# Side-chain substitutions in a nanobody against Rpo11

The target was DNA-directed RNA polymerase subunit Rpo11 from Candidatus Micrarchaeota.

Target sequence: MEVKVLAKEKNVLELELEGGDRSLAQVIAERLNQEKDVDFAAYKVDHPLVSDPRLYVRTKKGDPVKLVLDTLKEIKKEVADFRKQFVEISK

Starting nanobody, numbered sequentially along the chain: EVKLVESGGGLVQPGGSLRLSCAASGSTSGIFLMGWYRQTPGKQRDLVADISIVDREKYGDSVKGRFTISRDNTKNTVYLQMNSLKPEDTAVYYCYGASPGQNDYWGQGTQVTVSS

Predicted complex (target, then binder):
Amino acid sequence: MEVKVLAKEKNVLELELEGGDRSLAQVIAERLNQEKDVDFAAYKVDHPLVSDPRLYVRTKKGDPVKLVLDTLKEIKKEVADFRKQFVEISK
Amino acid sequence: EVKLVESGGGLVQPGGSLRLSCAASGSTSGIFLMGWYRQTPGKQRDLVADISIVDREKYGDSVKGRFTISRDNTKNTVYLQMNSLKPEDTAVYYCYGASPGQNDYWGQGTQVTVSS
Repeated sequence: MEVKVLAKEKNVLELELEGGDRSLAQVIAERLNQEKDVDFAAYKVDHPLVSDPRLYVRTKKGDPVKLVLDTLKEIKKEVADFRKQFVEISK
Repeated sequence: EVKLVESGGGLVQPGGSLRLSCAASGSTSGIFLMGWYRQTPGKQRDLVADISIVDREKYGDSVKGRFTISRDNTKNTVYLQMNSLKPEDTAVYYCYGASPGQNDYWGQGTQVTVSS
């Protein structure tokens, strides 16, 4: 997967996740929409058989790049917690 | 709700030009992407062009350099200028709009036929 920045402005960020999974874009967008400083976040897949989702974020205030980074940190922590619990199951 | 109305389709000779219009009405403030797909019988809809909330344009490979998408000052109408038309551009052209929550909107379609 390769992350391409298509547009980067004060309150707007547009990304393309080349070769990325649409589920990743969906999770990021859903989490961003829960943030008070986010106006909206959404994703688009141009062709159902090709998984190159475009992610759109518009903020009311704050840097959309920072908000995406914070969201990724939260997801990373959740995956780490899941992996830790799964290690216990494997014993 | 959003309603999309296309216009400007028709019959044109190879090498000719057409201009499509798509007007959006209703609750349009959340639309972050507008554009055009086209479909030939028995095939999936293919992206022709779209324009984002920051006026970033994307084009399908087969139309780059020949088609131009634009938007009016109100952001509620998009245009597709189609130049140097070829028989393979013959299709039904659908206006498309996307809003948050995966609410995609489609127009009824307008036929474009390129034939001598």

All structures and effects described here were predicted by computation, not measured by experiment.

## Trial 1: Leu33 to Val

The binder's Leu33, in CDR1, rested against target Lys44. Changing it to Val gave essentially no change in predicted affinity, so the starting design remained the parent sequence, meaning the best design so far. The variant's pose was uncertain, but a smaller aliphatic side chain seemed tolerable.

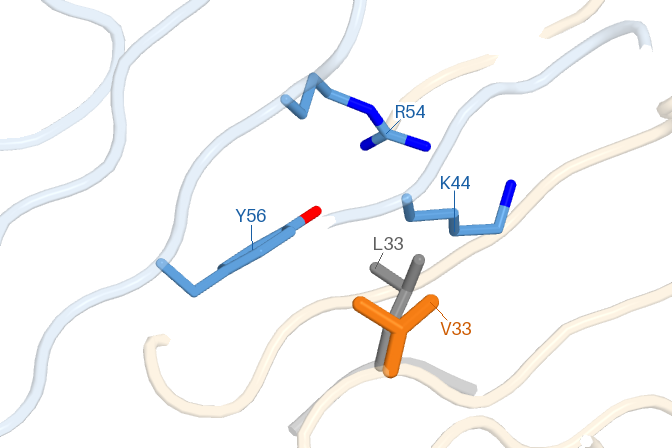
Leu33 to Val beside target Lys44, Arg54 and Tyr56, with the old side chain gray, the new one orange and target residues blue. In every panel, a dashed line is a polar contact in that particular model; the text goes by what most predictions agree on, which may be fewer bonds.

## Trial 2: Gln102 to Leu

In CDR3, Gln102 lay against target Tyr43 and hydrogen-bonded to its backbone. With Leu substituted, predicted recognition deteriorated. No reliable pose emerged, but Leu has no polar group to replace the amide, which may explain the loss.

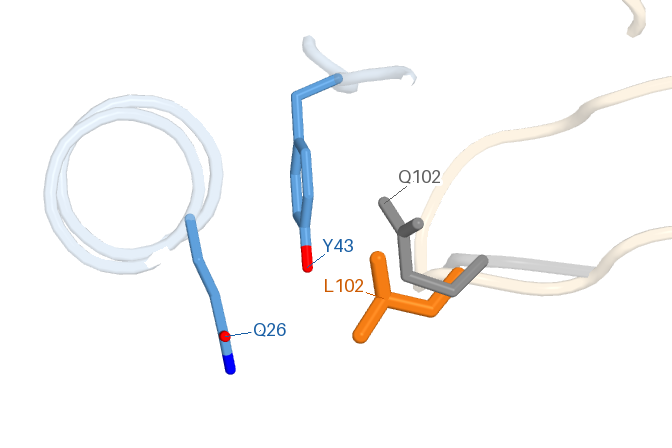
Gln102 to Leu, with target Gln26 and Tyr43.

## Trial 3: Gln102 to Phe

The same Gln102, with its packing and hydrogen bond to target Tyr43, was replaced by Phe. Modelled binding moved downward relative to the parent sequence. The pose was unresolved, but both hydrophobic replacements pointed to the value of a polar side chain here.

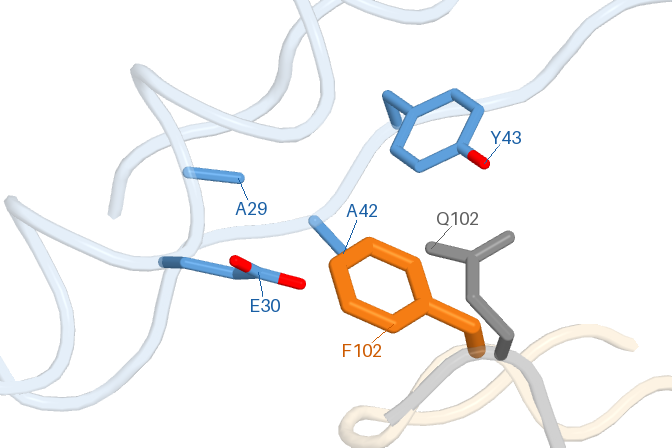
Gln102 to Phe, with target Ala29, Glu30, Ala42 and Tyr43.

## Trial 4: Tyr96 to Arg

Tyr96, at the base of CDR3, packed against target Lys44. When it became Arg, predicted binding went down. The complex could not be modelled with confidence, though trading an aromatic ring for a positive charge beside a lysine was plausibly unfavorable.

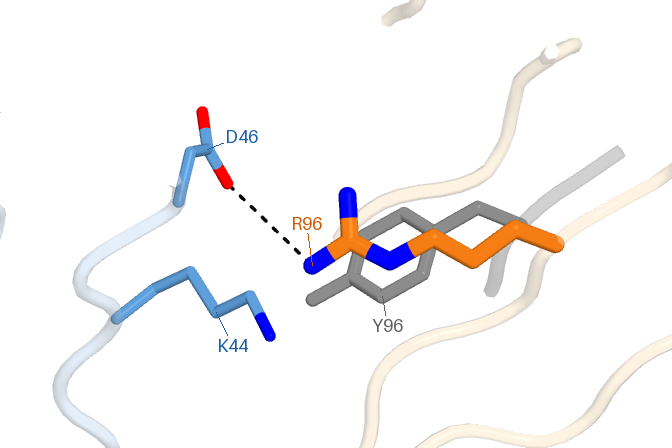
Tyr96 to Arg, with target Lys44 and Asp46.

## Trial 5: Ser29 to Asp

Ser29 in CDR1 only grazed target Arg58. The Asp variant showed little change in computed affinity and was not kept. Asp could in principle pair with arginine, but there was no dependable pose to show that it did.

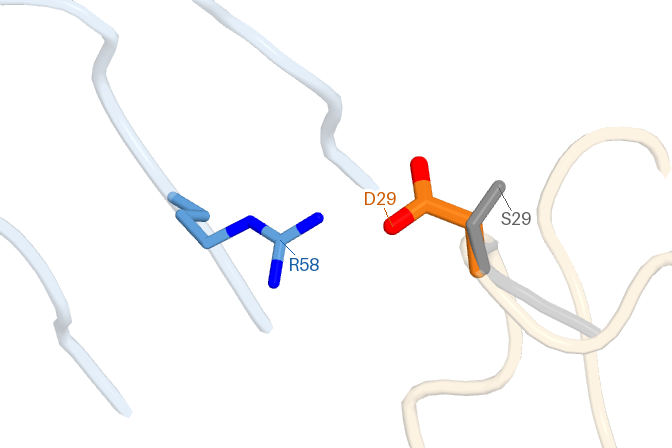
Ser29 to Asp, with target Arg58.

## Trial 6: Tyr96 to Pro

Tyr96, whose ring lay on target Lys44, was next replaced by Pro. Recognition was predicted to deteriorate. The binding geometry was uncertain. Like Arg, Pro removed the aromatic surface, a likely shared cause, and it may also have disturbed the binder's backbone.

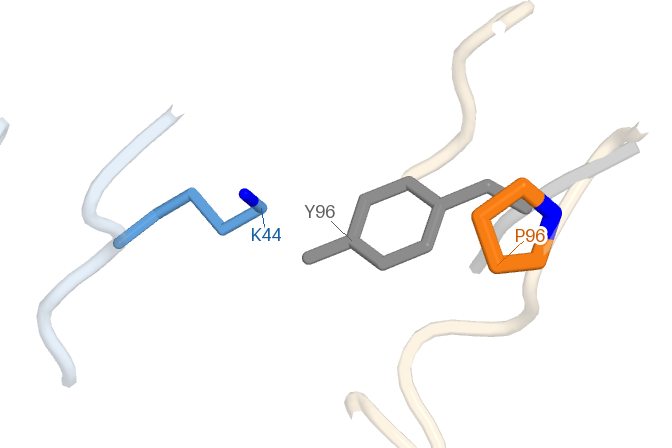
Tyr96 to Pro, laid onto the earlier design's pose, with target Lys44.

## Trial 7: Leu33 to Phe

Leu33, in contact with target Lys44, was changed to Phe. In the model, binding fell below that of the parent sequence. No trustworthy pose was available, but since Val had been tolerated, the site may have lacked room for a ring.

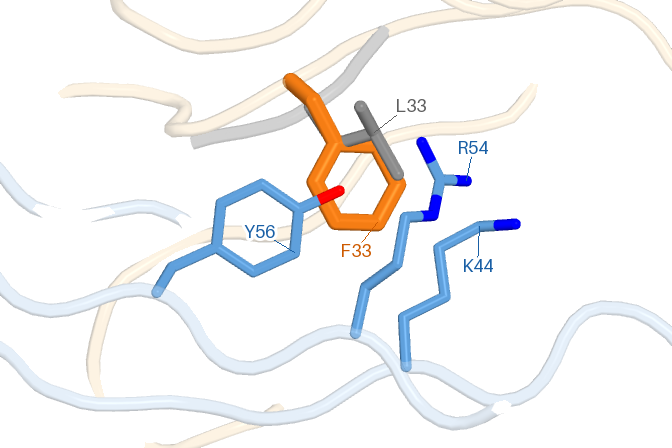
Leu33 to Phe, with target Lys44, Arg54 and Tyr56.

## Trial 8: Ile53 to Phe

Ile53 in CDR2 packed against target Val12, Phe40 and Arg58. With Phe in its place, predicted binding went up, and this variant became the parent sequence.

The ring kept those neighbors and also reached target Tyr56. Elsewhere, the binder's Leu33 gained contact with that tyrosine and its Arg56 with target Glu14, while its Val54 left target Glu9. The larger side chain probably covered this mostly hydrophobic patch of the target's strands more fully.

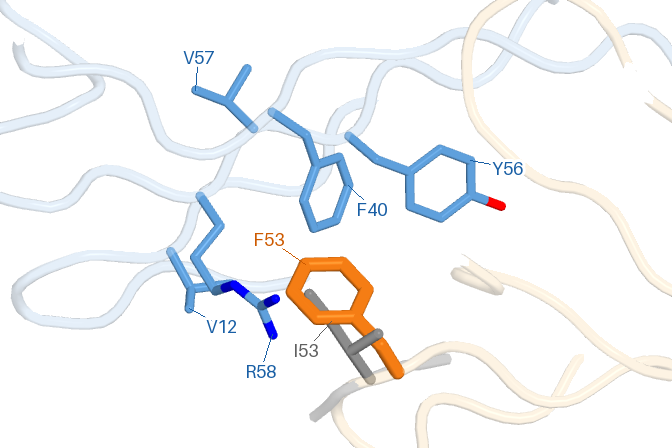
Ile53 to Phe, with target Val12, Phe40, Tyr56, Val57 and Arg58.

## Trial 9: Arg56 to Tyr

The binder's Arg56, in CDR2, hydrogen-bonded to the backbone of target Leu6 and lay against target Glu14. The Tyr variant showed a gain in predicted affinity and was carried forward.

Tyr packed on both Leu6 and Glu14, without the hydrogen bond. A flat, fairly rigid ring against the leucine apparently outweighed a polar contact from a flexible side chain.

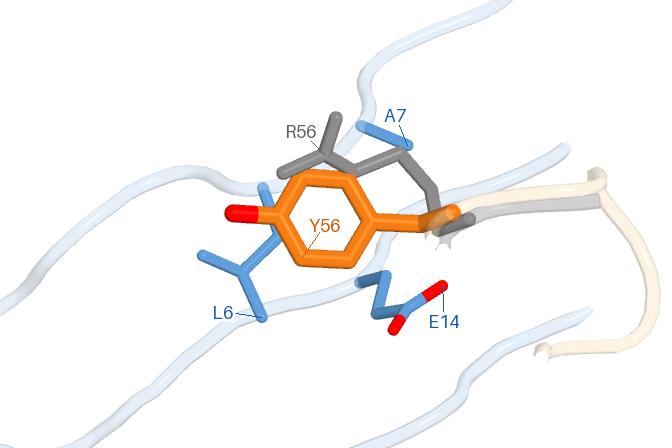
Arg56 to Tyr, with target Leu6, Ala7 and Glu14.

## Trial 10: Val54 to Thr

Val54 in CDR2 touched target Val12. Once it was changed to Thr, computed recognition improved, giving a new parent sequence.

Thr retained Val12, added packing on target Ala7 and hydrogen-bonded to target Glu14. Thr resembles Val in shape but carries a hydroxyl, which likely suited a site where small hydrophobic residues bordered a carboxylate.

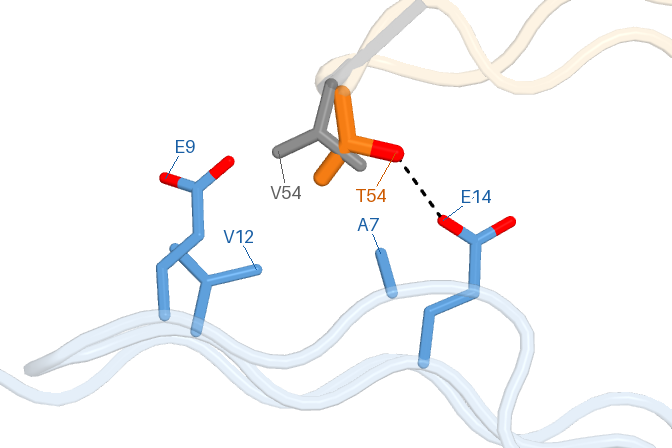
Val54 to Thr, with target Ala7, Glu9, Val12 and Glu14.

## Trial 11: Phe32 to Tyr

Phe32 in CDR1 sat against target Phe40, Ala42 and Tyr56. After substitution with Tyr, modelled binding moved neither clearly up nor down, and Phe was retained. Tyr touched the same residues, and its hydroxyl found no hydrogen-bonding partner on the target, suggesting that the ring did the work.

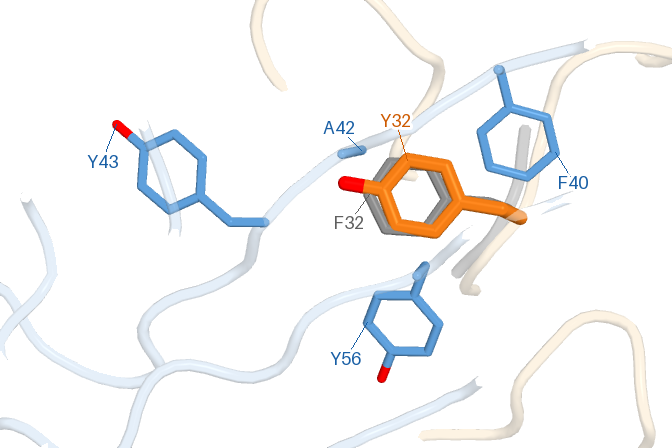
Phe32 to Tyr, with target Phe40, Ala42, Tyr43 and Tyr56.

## Trial 12: Asp50 to Val

Asp50 in CDR2 formed a salt bridge with target Arg54 but also sat near the like-charged target Asp46. With Val there, predicted binding dropped sharply. The variant could not be placed reliably, but losing the salt bridge presumably cost far more than relieving the repulsion returned.

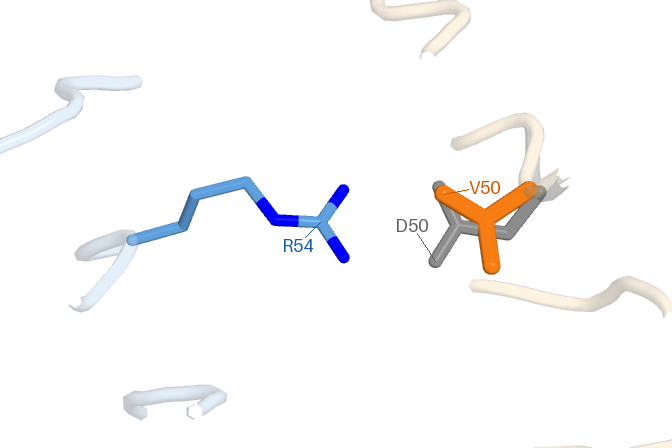
Asp50 to Val, laid onto the earlier design's pose, with target Arg54.

## Trial 13: Asp104 to Trp

Asp104 in CDR3 made only marginal contact with target Lys44. The Trp variant had about the same predicted affinity and was not adopted.

Trp packed on Lys44, which also gained a hydrogen bond from the binder's Tyr37 and a salt bridge with its Asp50. These added contacts left the flat result unexplained.

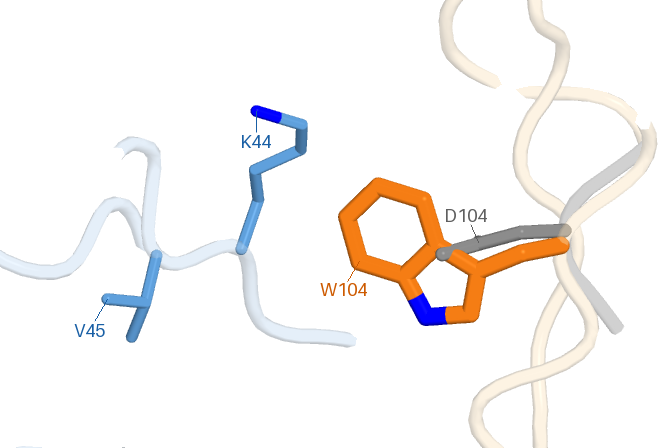
Asp104 to Trp, with target Lys44 and Val45.

## Trial 14: Leu33 to Arg

Leu33, by now touching target Lys44 and Tyr56, was replaced by Arg. Recognition was predicted to deteriorate greatly.

Arg formed a salt bridge with target Asp46 and a hydrogen bond to target Tyr56, but lay close to the positive target Arg54. The binder's Ser29 and Pro100 gained contacts, while its framework residues Tyr37 and Gln44 lost hydrogen bonds to the target's Asp46 backbone and His47, respectively. Together with the Val and Phe results, this suggested a site suited to modest aliphatic residues, with charge repulsion probably compounding the cost of bulk.

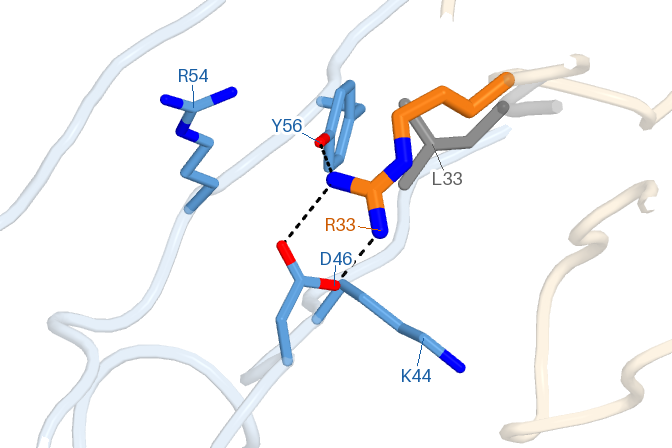
Leu33 to Arg, with target Lys44, Asp46, Arg54 and Tyr56.

## Trial 15: Ala98 to Leu

Ala98 in CDR3 had no consistent contact with the target. With Leu substituted, modelled binding moved upward, and the variant became the parent sequence.

Leu packed on target Lys44. The binder's Tyr37 also hydrogen-bonded to that lysine, and its Gln102 gained contact with target Ala42. Lysine's hydrocarbon stem offers a nonpolar surface, and Leu probably filled a gap beside it that Ala was too short to span.

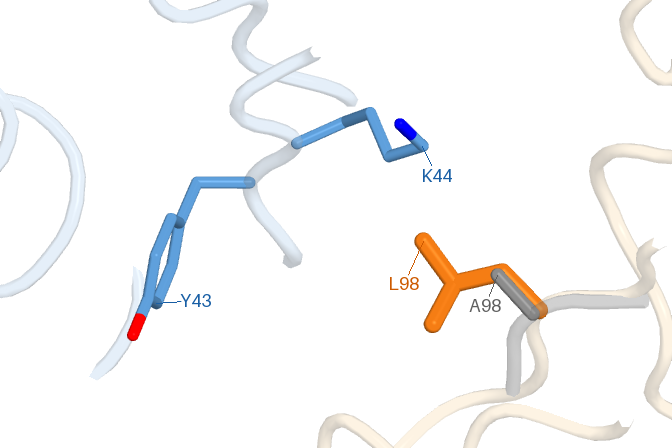
Ala98 to Leu, with target Tyr43 and Lys44.

## Trial 16: Phe32 to Pro

Phe32, against target Phe40, Ala42 and Tyr56, was changed to Pro. Predicted binding went down, and the parent sequence stood.

Pro touched the same residues, but the surroundings shifted. The binder's Ser52, Tyr96 and Leu98 gained contacts, while its Thr54 lost packing on target Glu14, and its Gln102 lost contact with target Ala42 and the hydrogen bond to target Tyr43. Since Tyr had been tolerated, the site probably needed a broad aromatic face.

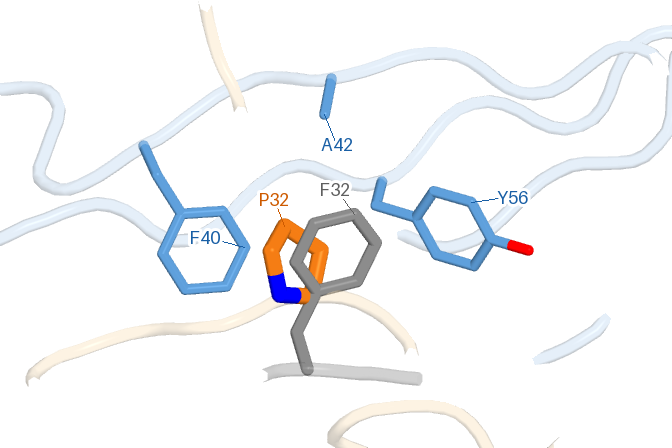
Phe32 to Pro, with target Phe40, Ala42 and Tyr56.

## Trial 17: Tyr56 to Arg

The binder's Tyr56, packed on target Leu6, was returned to Arg. This variant showed a loss in predicted affinity and was discarded. Arg still touched Leu6 and restored the hydrogen bond to its backbone, so the comparison agreed with Trial 9: aromatic packing seemed worth more than that bond.

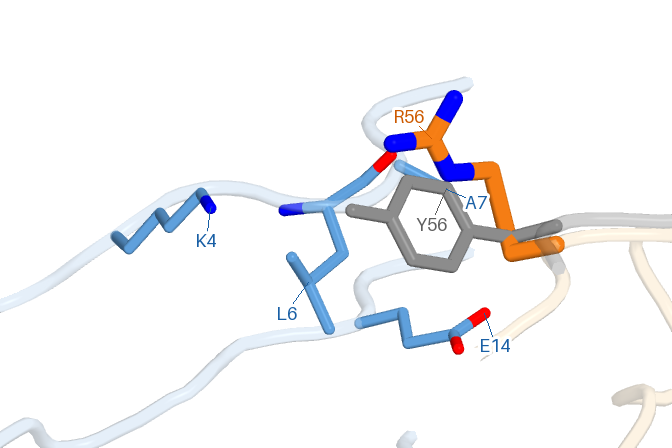
Tyr56 to Arg, with target Lys4, Leu6, Ala7 and Glu14.

## The final design and what the target favored

The best design came from Trial 15 and carried Ile53 to Phe, Val54 to Thr, Arg56 to Tyr and Ala98 to Leu. Its interface was modelled with confidence, and its predicted binding was far better than that of the starting nanobody.

Final sequence: EVKLVESGGGLVQPGGSLRLSCAASGSTSGIFLMGWYRQTPGKQRDLVADISFTDYEKYGDSVKGRFTISRDNTKNTVYLQMNSLKPEDTAVYYCYGLSPGQNDYWGQGTQVTVSS

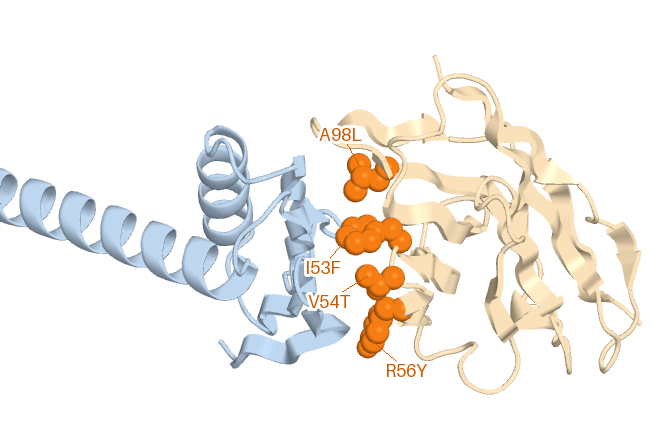
The whole final complex, with the target pale blue, the binder pale orange and side chains that differ from the start as orange spheres.

The predictions favored aromatic coverage of the target's strands: Phe at binder position 53 over Val12, Phe40 and Arg58; Phe or Tyr at 32 over Phe40, Ala42 and Tyr56; and Tyr at 56 against Leu6. Around target Lys44, they favored Tyr at binder position 96, Leu at 98 and a modest aliphatic residue at 33.

Polar side chains were favored where they had specific partners: binder Asp50 with target Arg54, Thr54 with target Glu14, and Gln102 with the backbone of target Tyr43. The binder's Tyr37, Ser52 and Lys58 also made polar contacts, the last bridging target Glu16 and Asp46, but these positions were never varied.

The predictions argued against hydrophobic replacements for binder Asp50 or Gln102, against Phe at 33, against Arg at 33, 56 or 96, and against Pro at 32 or 96. The substitutions tried at the marginal positions 29 and 104 brought no clear predicted benefit.